# Mutations in a nanobody modelled against a Pam3 gp18 domain protein

A strand-borne tyrosine, with phenylalanines nearby, marked the site examined on the cyanophage baseplate Pam3 plug gp18 domain-containing protein from Salibacterium. All structures and binding outcomes were predicted by computation, not measured.

Target sequence: MAYLPFFRDQVPFSYEIELAGATFELEYHYNSKHDYYTVDLRRNGEILAAGQKIVYGKPLFDDYVNEDFPEVTIVPRDPSGNNTEVNRETLGQTVFLMIEDGEGDA

Starting nanobody: EVQLQASGGGLVQPGGSLRLSCAASGIRVGKVIMSWYRQAPGKQREVVATILEGGGTLYQDSVEGRFTISRDMAKNTVYLQMNSLKPEDTAVYFCNALDLSRSVREYWGQGTQVTVSS

Folding the sequences together gives this model.
């Protein structure tokens, strides 16, 4: 079961990652007033999406219909099903940015 | 076939050091995300360190400053240098490779036991 690297105590932080054959930069931030995380997406130094709230069960960047976006589905989920919120107590601990490729069921 | 062979575990006293090695075949360590996970008895497996395709490194807060992940491209091997070991670091350590270049492929090595005890 694959998920994106996320280390909550390192936020804000960023990294370059290859997704479906193209290189992207992900940058994570935390909103302490409302207890949520956001992610920015860049490609070739250009911002494709900024300040995207990470919401349980909602695919990242799902509001975008643009071929420049990663051709993978990334969904915040708790594999155990016990947690249904994304906040500083859950993301990176029990809730993970799961990469859905459809056929990880070997 | 992709294989990951983890080694270097053992028994060490608190404050000691160990170096874990993960020899890879069937993939290039510079082309995939390489991570070390650990699992203590009765606990969930957790990621402790990651080295990304481009060489960037990320660490769990509890090991930052004590553990160093690195790689040797010529030997196709990833390392975890573990310094200032504590009893809380006692676990089976696993090497993981995640290839996101075309489709999502994840590979696990066998575990190597690290025991920190006086």
């Amino acid at each position: 079961m694959a998920y994106l690297p996320f280390f909550r105590d390192q936020v804000p932080f960023s990294y370059e990652i290859e997704l479906a054959g193209a290189t992207f930069e992900l940058e994570y931030h935390y909103n302490s007033k409302h207890d949520y995380y956001t992610v920015d997406l860049r490609r070739n130094g250009e911002i494709l999406a900024a300040g995207q709230k990470i919401v349980y069960g909602k695919p990242l960047f799902d509001d975008y219909v643009n071929e420049d976006f990663p051709e993978v589905t990334i969904v915040p989920r708790d594999p155990s099903g016990n947690n249904t919120e994304v906040n500083r107590e859950t993301l990176g601990q029990t809730v993970f940015l799961m990469i859905e490729d459809g056929e990880g069921d070997a | 076939e992709v294989q990951l062979q983890a080694s270097g575990g053992g028994l060490v006293q608190p404050g000691g050091s160990l170096r874990l090695s993960c020899a890879a075949s069937g993939i290039r360590v510079g082309k995939v995300i390489m991570s070390w996970y650990r699992q203590a008895p009765g606990k969930q497996r957790e990621v402790v360190a990651t080295i990304l395709e481009g060489g960037g490194t990320l660490y769990q807060d509890s090991v930052e400053g004590r553990f160093t992940i690195s790689r040797d491209m010529a030997k196709n091997t990833v390392y975890l240098q573990m310094n200032s070991l504590k009893p809380e670091d006692t676990a089976v350590y696993f090497c993981n490779a995640l290839d996101l270049s075309r489709s999502v492929r994840e590979y696990w090595g066998q575990g190597t036991q690290v025991t920190v005890s006086s």

Residues are numbered sequentially along each chain, without an antibody scheme. Each variant was compared with its parent, the best design so far, and all mutations were in the binder.

## 1. L58I and S101R

L58 in CDR2 lay against target F7, F13 and Y15, while S101 in CDR3 shared a backbone hydrogen bond with target G21. The two mutations were predicted to strongly disfavor binding. No reliable pose emerged, so neither could be singled out.

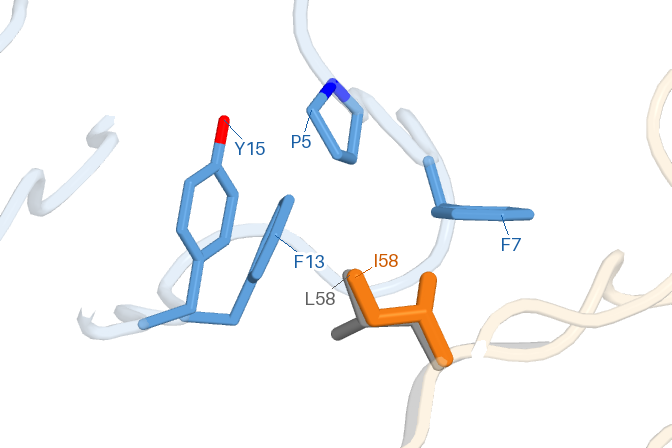
L58I overlaid on the parent's pose near target F7, F13 and Y15, with the old side chain gray, the new one orange and target residues blue. These views use one predicted model apiece and draw its polar contacts as dashes; the text counts only contacts that most of the models share.

## 2. L98M and V104T

In CDR3, L98 contacted target A2, and V104 met target I99 and D101, hydrogen-bonding to the latter through its backbone. In predicted binding, the variant was severely impaired. Its placement was uncertain, although a hydroxyl beside nonpolar target I99 may have been costly.

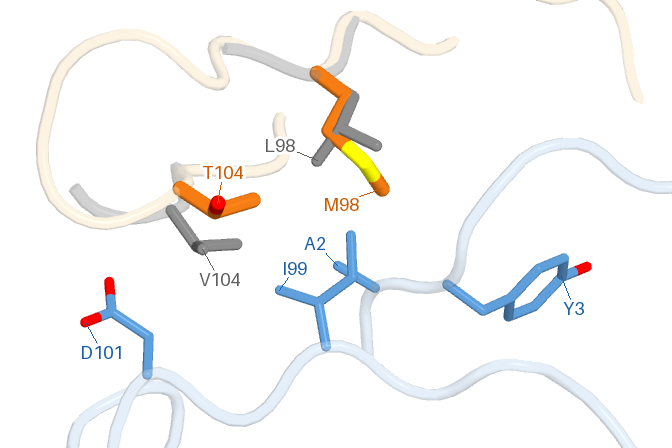
L98M and V104T overlaid on the parent's pose near target A2, Y3, I99 and D101.

## 3. G54S and S103G

G54 in CDR2 had no consistent contact, and S103 in CDR3 only grazed target D101. Adding these mutations was expected to make little difference to binding. S54 brushed target E16 and G103 made no lasting contact, suggesting peripheral roles. The parent was retained.

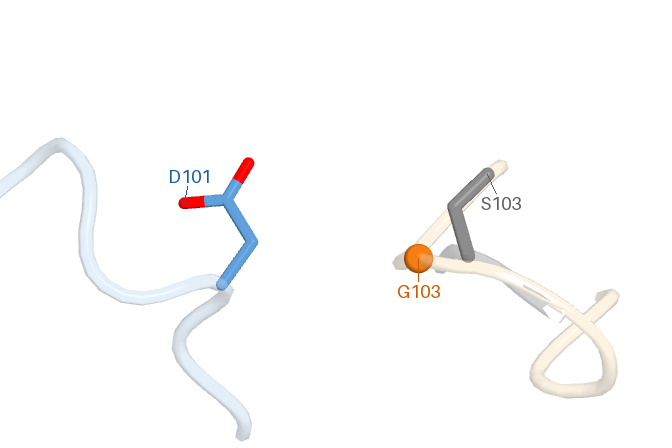
S103G near target D101.

## 4. L52F and L58I

Both CDR2 leucines rested on target Y15, with L58 also reaching target F7 and F13. Together, the mutations favored predicted binding, and the variant became the parent. Both positions kept their partners, and binder T50 gained target P5. A phenyl ring may have covered the tyrosine better than leucine, but neither mutation was isolated.

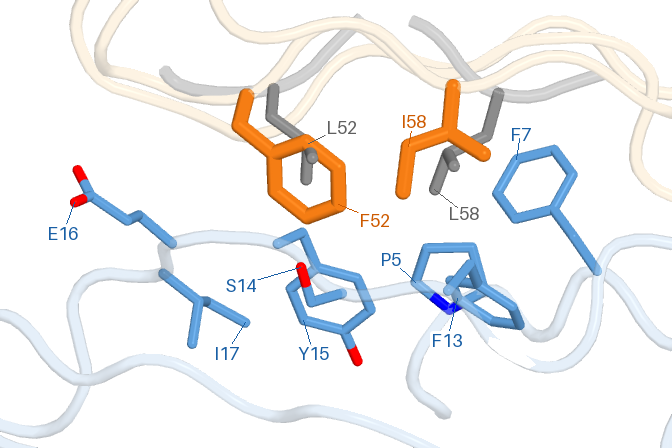
L52F and L58I beside target P5, F7, F13 and Y15.

## 5. Y59I and V104L

The backbone of Y59 in CDR2 hydrogen-bonded to target Q10, while V104 contacted target I99, E100 and D101. Modelled binding was greatly impaired. Both positions lost their backbone hydrogen bonds, and L104 lay against target A2 and I99. A new bond from binder D61 to target Q10 apparently did not compensate.

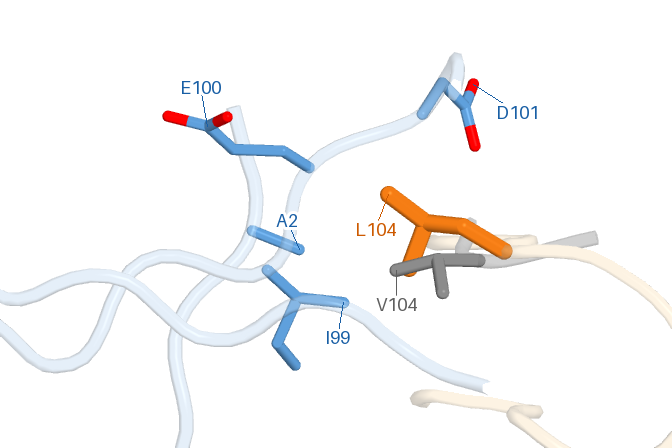
V104L among target A2, I99, E100 and D101.

## 6. S103Y

S103 lightly touched target D101 and D105. Adding S103Y was expected to make binding much weaker. The tyrosine found no stable partner, and binder V104 lost its backbone bond to target D101, suggesting that the bulky ring disturbed the loop.

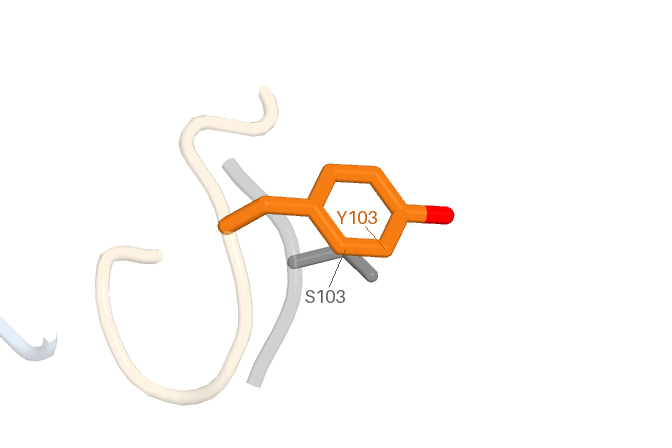
S103Y with the parent overlaid on the variant's pose and no target residue close enough to draw.

## 7. F52W

F52 sat against target Y15. Enlarging it to tryptophan was predicted to strongly disfavor binding. W52 kept that contact and added target P5, so the contacts did not explain the loss; the larger ring may have fitted poorly.

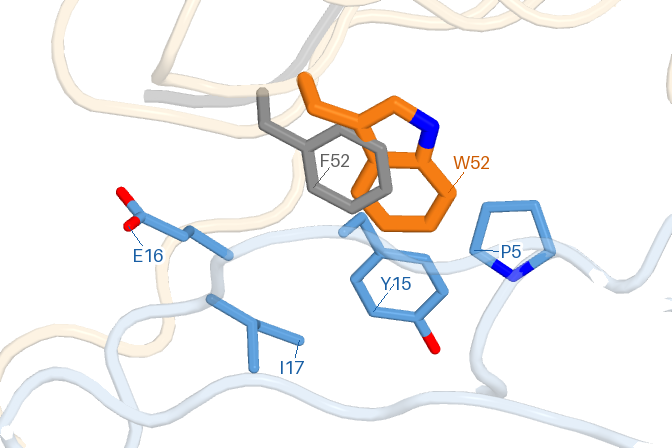
F52W near target P5, Y15 and I17.

## 8. F52S

Here serine replaced the ring lying on target Y15. Computed binding was heavily impaired. S52 only skimmed target Y15 and E16, and binder T50 lost target P5, although binder L98 gained target I99. Serine probably offered too little nonpolar surface.

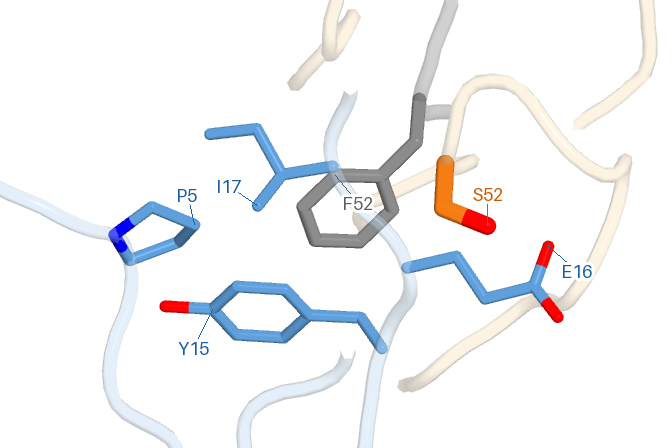
F52S near target P5, Y15 and E16.

## 9. S35A and Y59F

S35 in CDR1 grazed target P5, and Y59 made its backbone bond to target Q10. Adding both mutations was expected to weaken binding greatly. Each removed just a hydroxyl, and without a dependable pose the cause remained unclear.

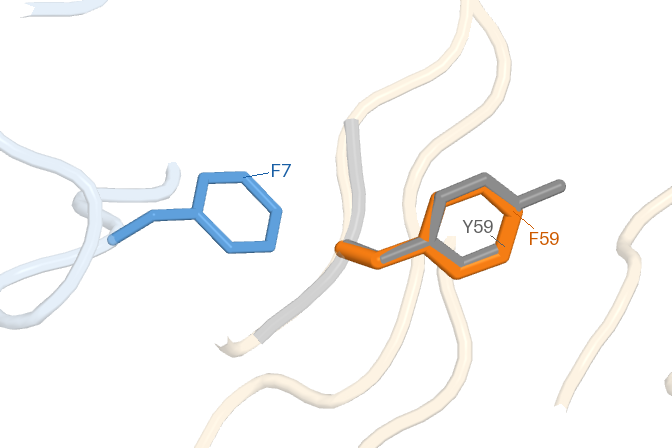
Y59F overlaid on the parent's pose near target F7.

## 10. F52P and Y59M

These mutations replaced the CDR2 residues that covered target Y15 and bonded to target Q10. The pair strongly disfavored predicted binding. Both interactions dwindled to glancing contacts, which probably outweighed gains elsewhere, including a hydrogen bond from binder E53 to the backbone of target E18.

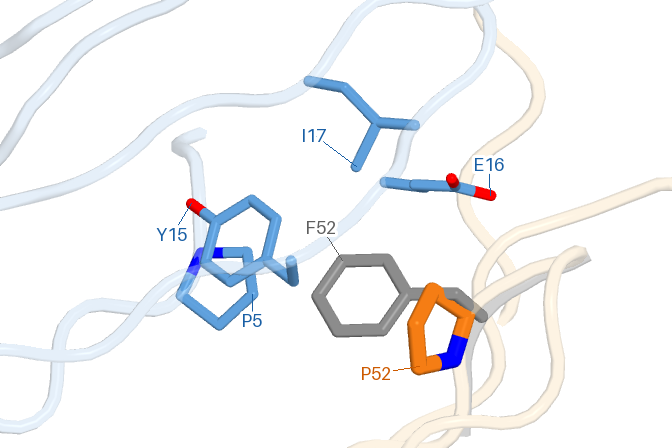
F52P near target P5, Y15 and E16.

## 11. Y59I and L100G

Y59 bonded to target Q10, and L100 in CDR3 nestled against target I17 and I99. In predicted binding, the variant was severely impaired. The nanobody adopted a different pose, with I59 disengaged and G100 brushing target F7 and Q10. Removing the leucine may have released a hydrophobic anchor, though Y59I could also have contributed.

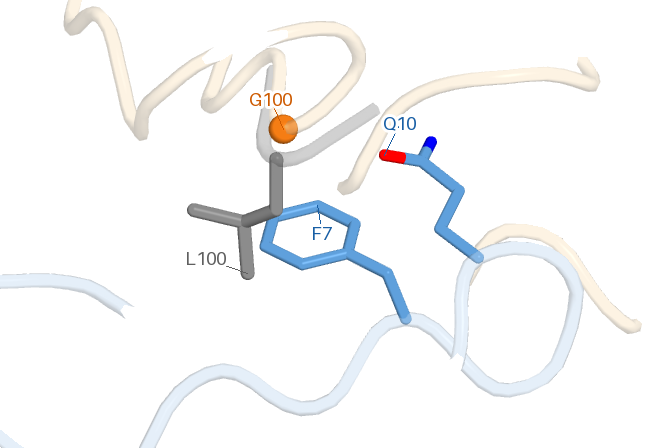
L100G near target F7 and Q10, with the parent overlaid on the variant's pose.

## 12. S35G and R102A

S35 skimmed target P5, as R102 in CDR3 did target D101. Adding these mutations was expected to leave binding about the same, and the parent was retained. Both light contacts vanished and binder I58 lost target F13, while binder D61 and E106 gained hydrogen bonds to target Q10 and M1, respectively. These changes may have balanced out.

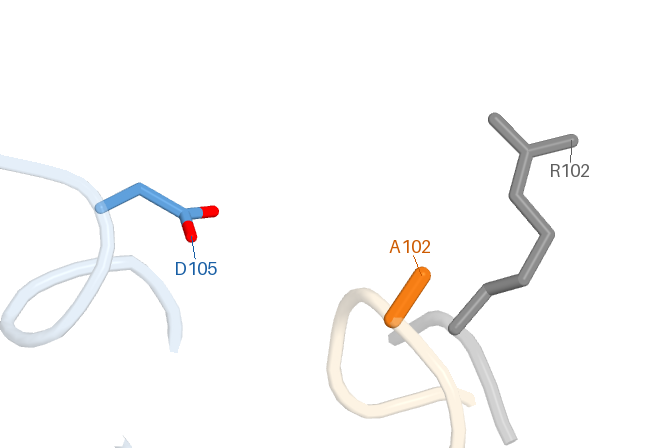
R102A near target D105.

## 13. I33T and I58L

I33 in CDR1 leaned on target I17, and I58 on target F7, F13 and Y15. The combination was predicted to disfavor binding. L58 kept its aromatic partners, but T33 scarcely reached target I17, and binder T50 lost target P5. Polar threonine plausibly suited target I17 poorly, though the reversion at 58 could have mattered too.

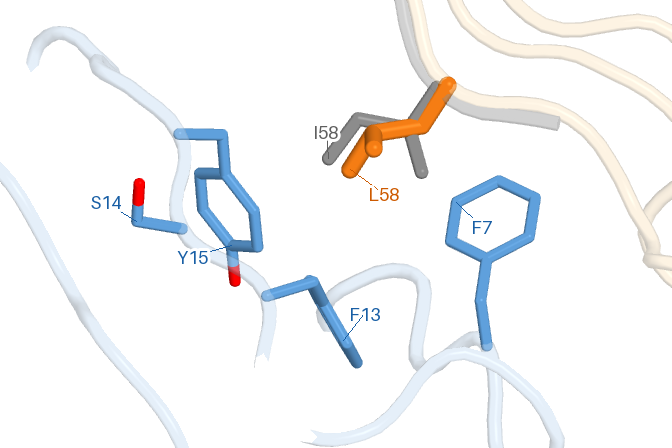
I58L beside target F7, F13 and Y15.

## 14. G56Q and S101R

Neither G56 in CDR2 nor S101 held a consistent contact in the parent. Modelled binding was improved, and the variant became the parent. Q56 hydrogen-bonded to the backbone of target S14 and lay on target Y15. R101 rested on acidic target E18 and shared a backbone bond with target G21. Either could have supplied the gain. With I58 also present, the two mutations of variant 1 were evidently compatible in this background.

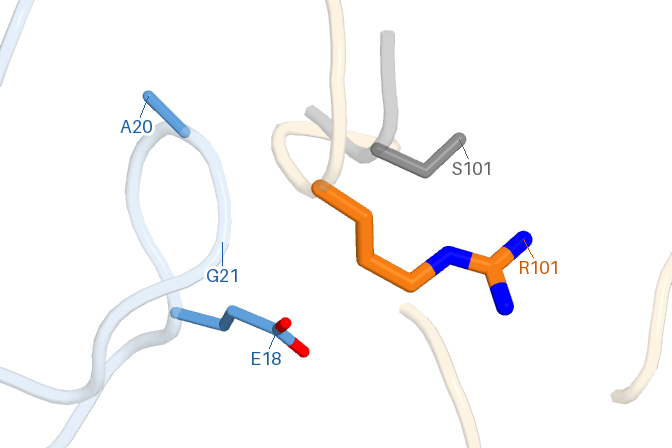
S101R near target E18, A20 and G21.

## 15. T50K and L100F

T50 in CDR2 contacted target P5 and F7. L100 met target I17, L19 and I99 and shared a backbone bond with target A20. Adding both mutations was expected to make binding much weaker. No credible pose was obtained; a charge against nonpolar residues or an oversized ring could have been responsible.

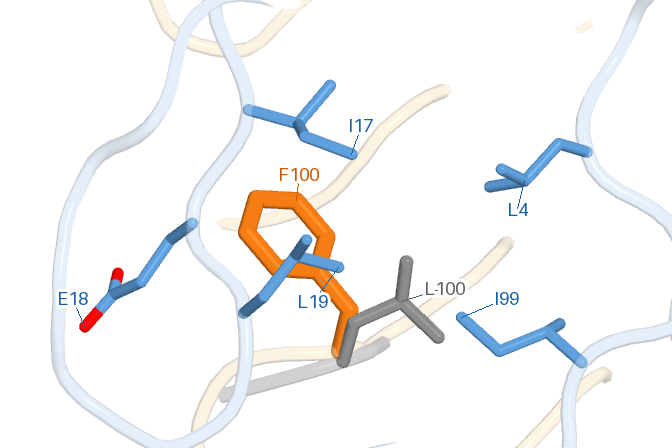
L100F overlaid on the parent's pose near target I17, L19 and I99.

## 16. I33V

I33 rested against target I17. Shortening it to valine favored predicted binding, and the mutation was carried forward. V33 kept the contact, while binder E53 reached target I17 and hydrogen-bonded to the backbone of target E18, despite their like charges. A smaller but still nonpolar residue may have let CDR2 settle closer.

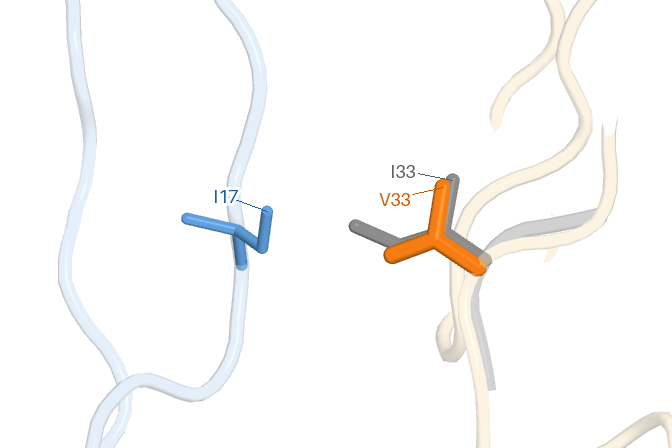
I33V beside target I17.

## 17. L100N and R101N

L100 lay against target I17, L19 and I99, while R101 contacted target E18 and G21. Computed binding was greatly impaired. N100 kept target L19 and the bond to target A20, and added one to the backbone of target E18, but lost both isoleucines. N101 made only faint contacts. The added hydrogen bonding apparently could not replace the lost packing.

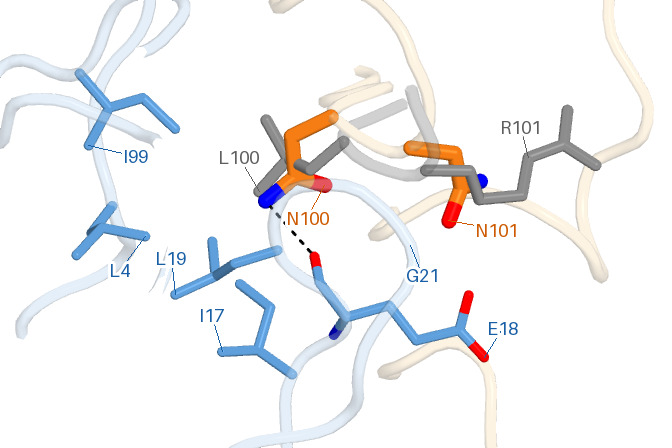
L100N and R101N near target I17, E18, L19, G21 and I99.

## 18. E53Q and E106S

E53 in CDR2 touched target I17 and bonded to the backbone of target E18, close to its negative charge. E106 in CDR3 contacted target A2. Adding both mutations was expected to make binding tighter, and the variant became the parent. Q53 kept the hydrogen bond without the like charge, and S106 stayed on target A2. Binder Q56 gained a bond to the backbone of target E16 and binder L98 reached target L4, while binder R101 lost its contacts. Reduced repulsion from the acidic target was a plausible cause, with the credit undivided between the mutations.

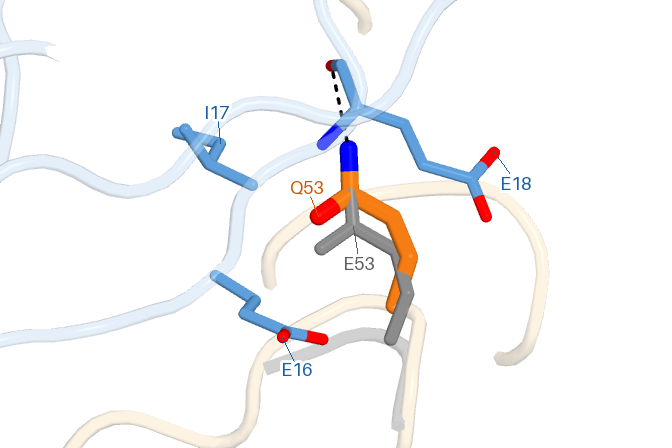
E53Q near target E16, I17 and E18.

## 19. L98I and S103Y

L98 lay against target A2 and L4, and S103 grazed target D101. The pair was predicted to disfavor binding. I98 only brushed target A2 and Y3, and Y103 stayed marginal. Looser packing may have contributed, but S103Y alone had already been unfavorable in variant 6.

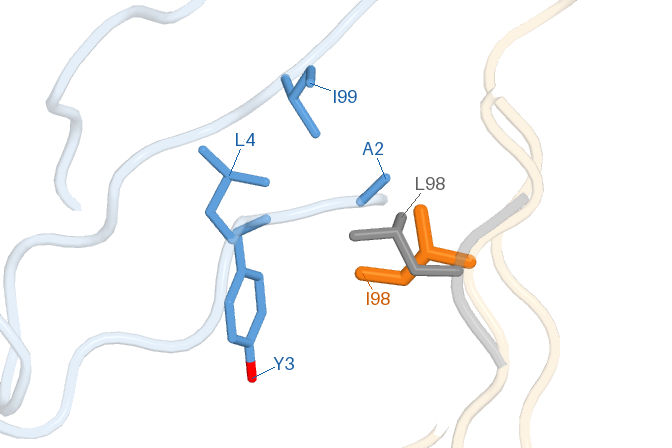
L98I near target A2, Y3, L4 and I99.

## Final design and preferences of the target

Variant 18 was the best overall, with a confidently modelled interface and far better predicted binding than the start. It carried I33V, L52F, E53Q, G56Q, L58I, S101R and E106S.

Final nanobody: EVQLQASGGGLVQPGGSLRLSCAASGIRVGKVVMSWYRQAPGKQREVVATIFQGGQTIYQDSVEGRFTISRDMAKNTVYLQMNSLKPEDTAVYFCNALDLRRSVRSYWGQGTQVTVSS

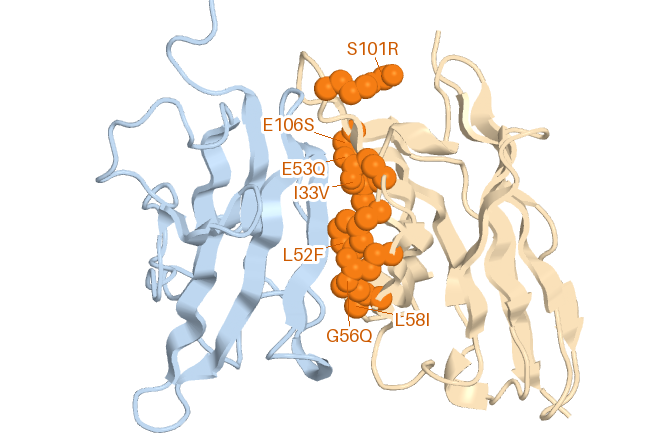
The final complex, with the target pale blue, the binder pale orange and side chains that differ from the start as orange spheres.

The predictions favored well-fitted nonpolar side chains at the core. Binder F52 covered target P5, Y15 and I17, and outperformed both tryptophan and serine. Binder V47, T50 and I58 met target F7, with I58 extending to target F13 and Y15. Against target I17, valine was preferred to isoleucine at binder position 33. In CDR3, L98 engaged target A2 and L4, L100 met target I17, L19 and I99, and V104 also lay on target I99.

Around this core, the models favored neutral hydrogen-bonding groups: binder Q53 and Q56 bonded to the backbone of the acidic target strand. Backbone bonds from binder Y59, L100 and V104 to target Q10, A20 and D101, respectively, also appeared worth preserving.

The predictions argued against tyrosine at binder position 103 and, less directly, against an acid facing target E18 or a polar residue at 33. Every variant altering binder T50, Y59, L98, L100 or V104 fared worse, although each carried a second mutation that could have shared the cost.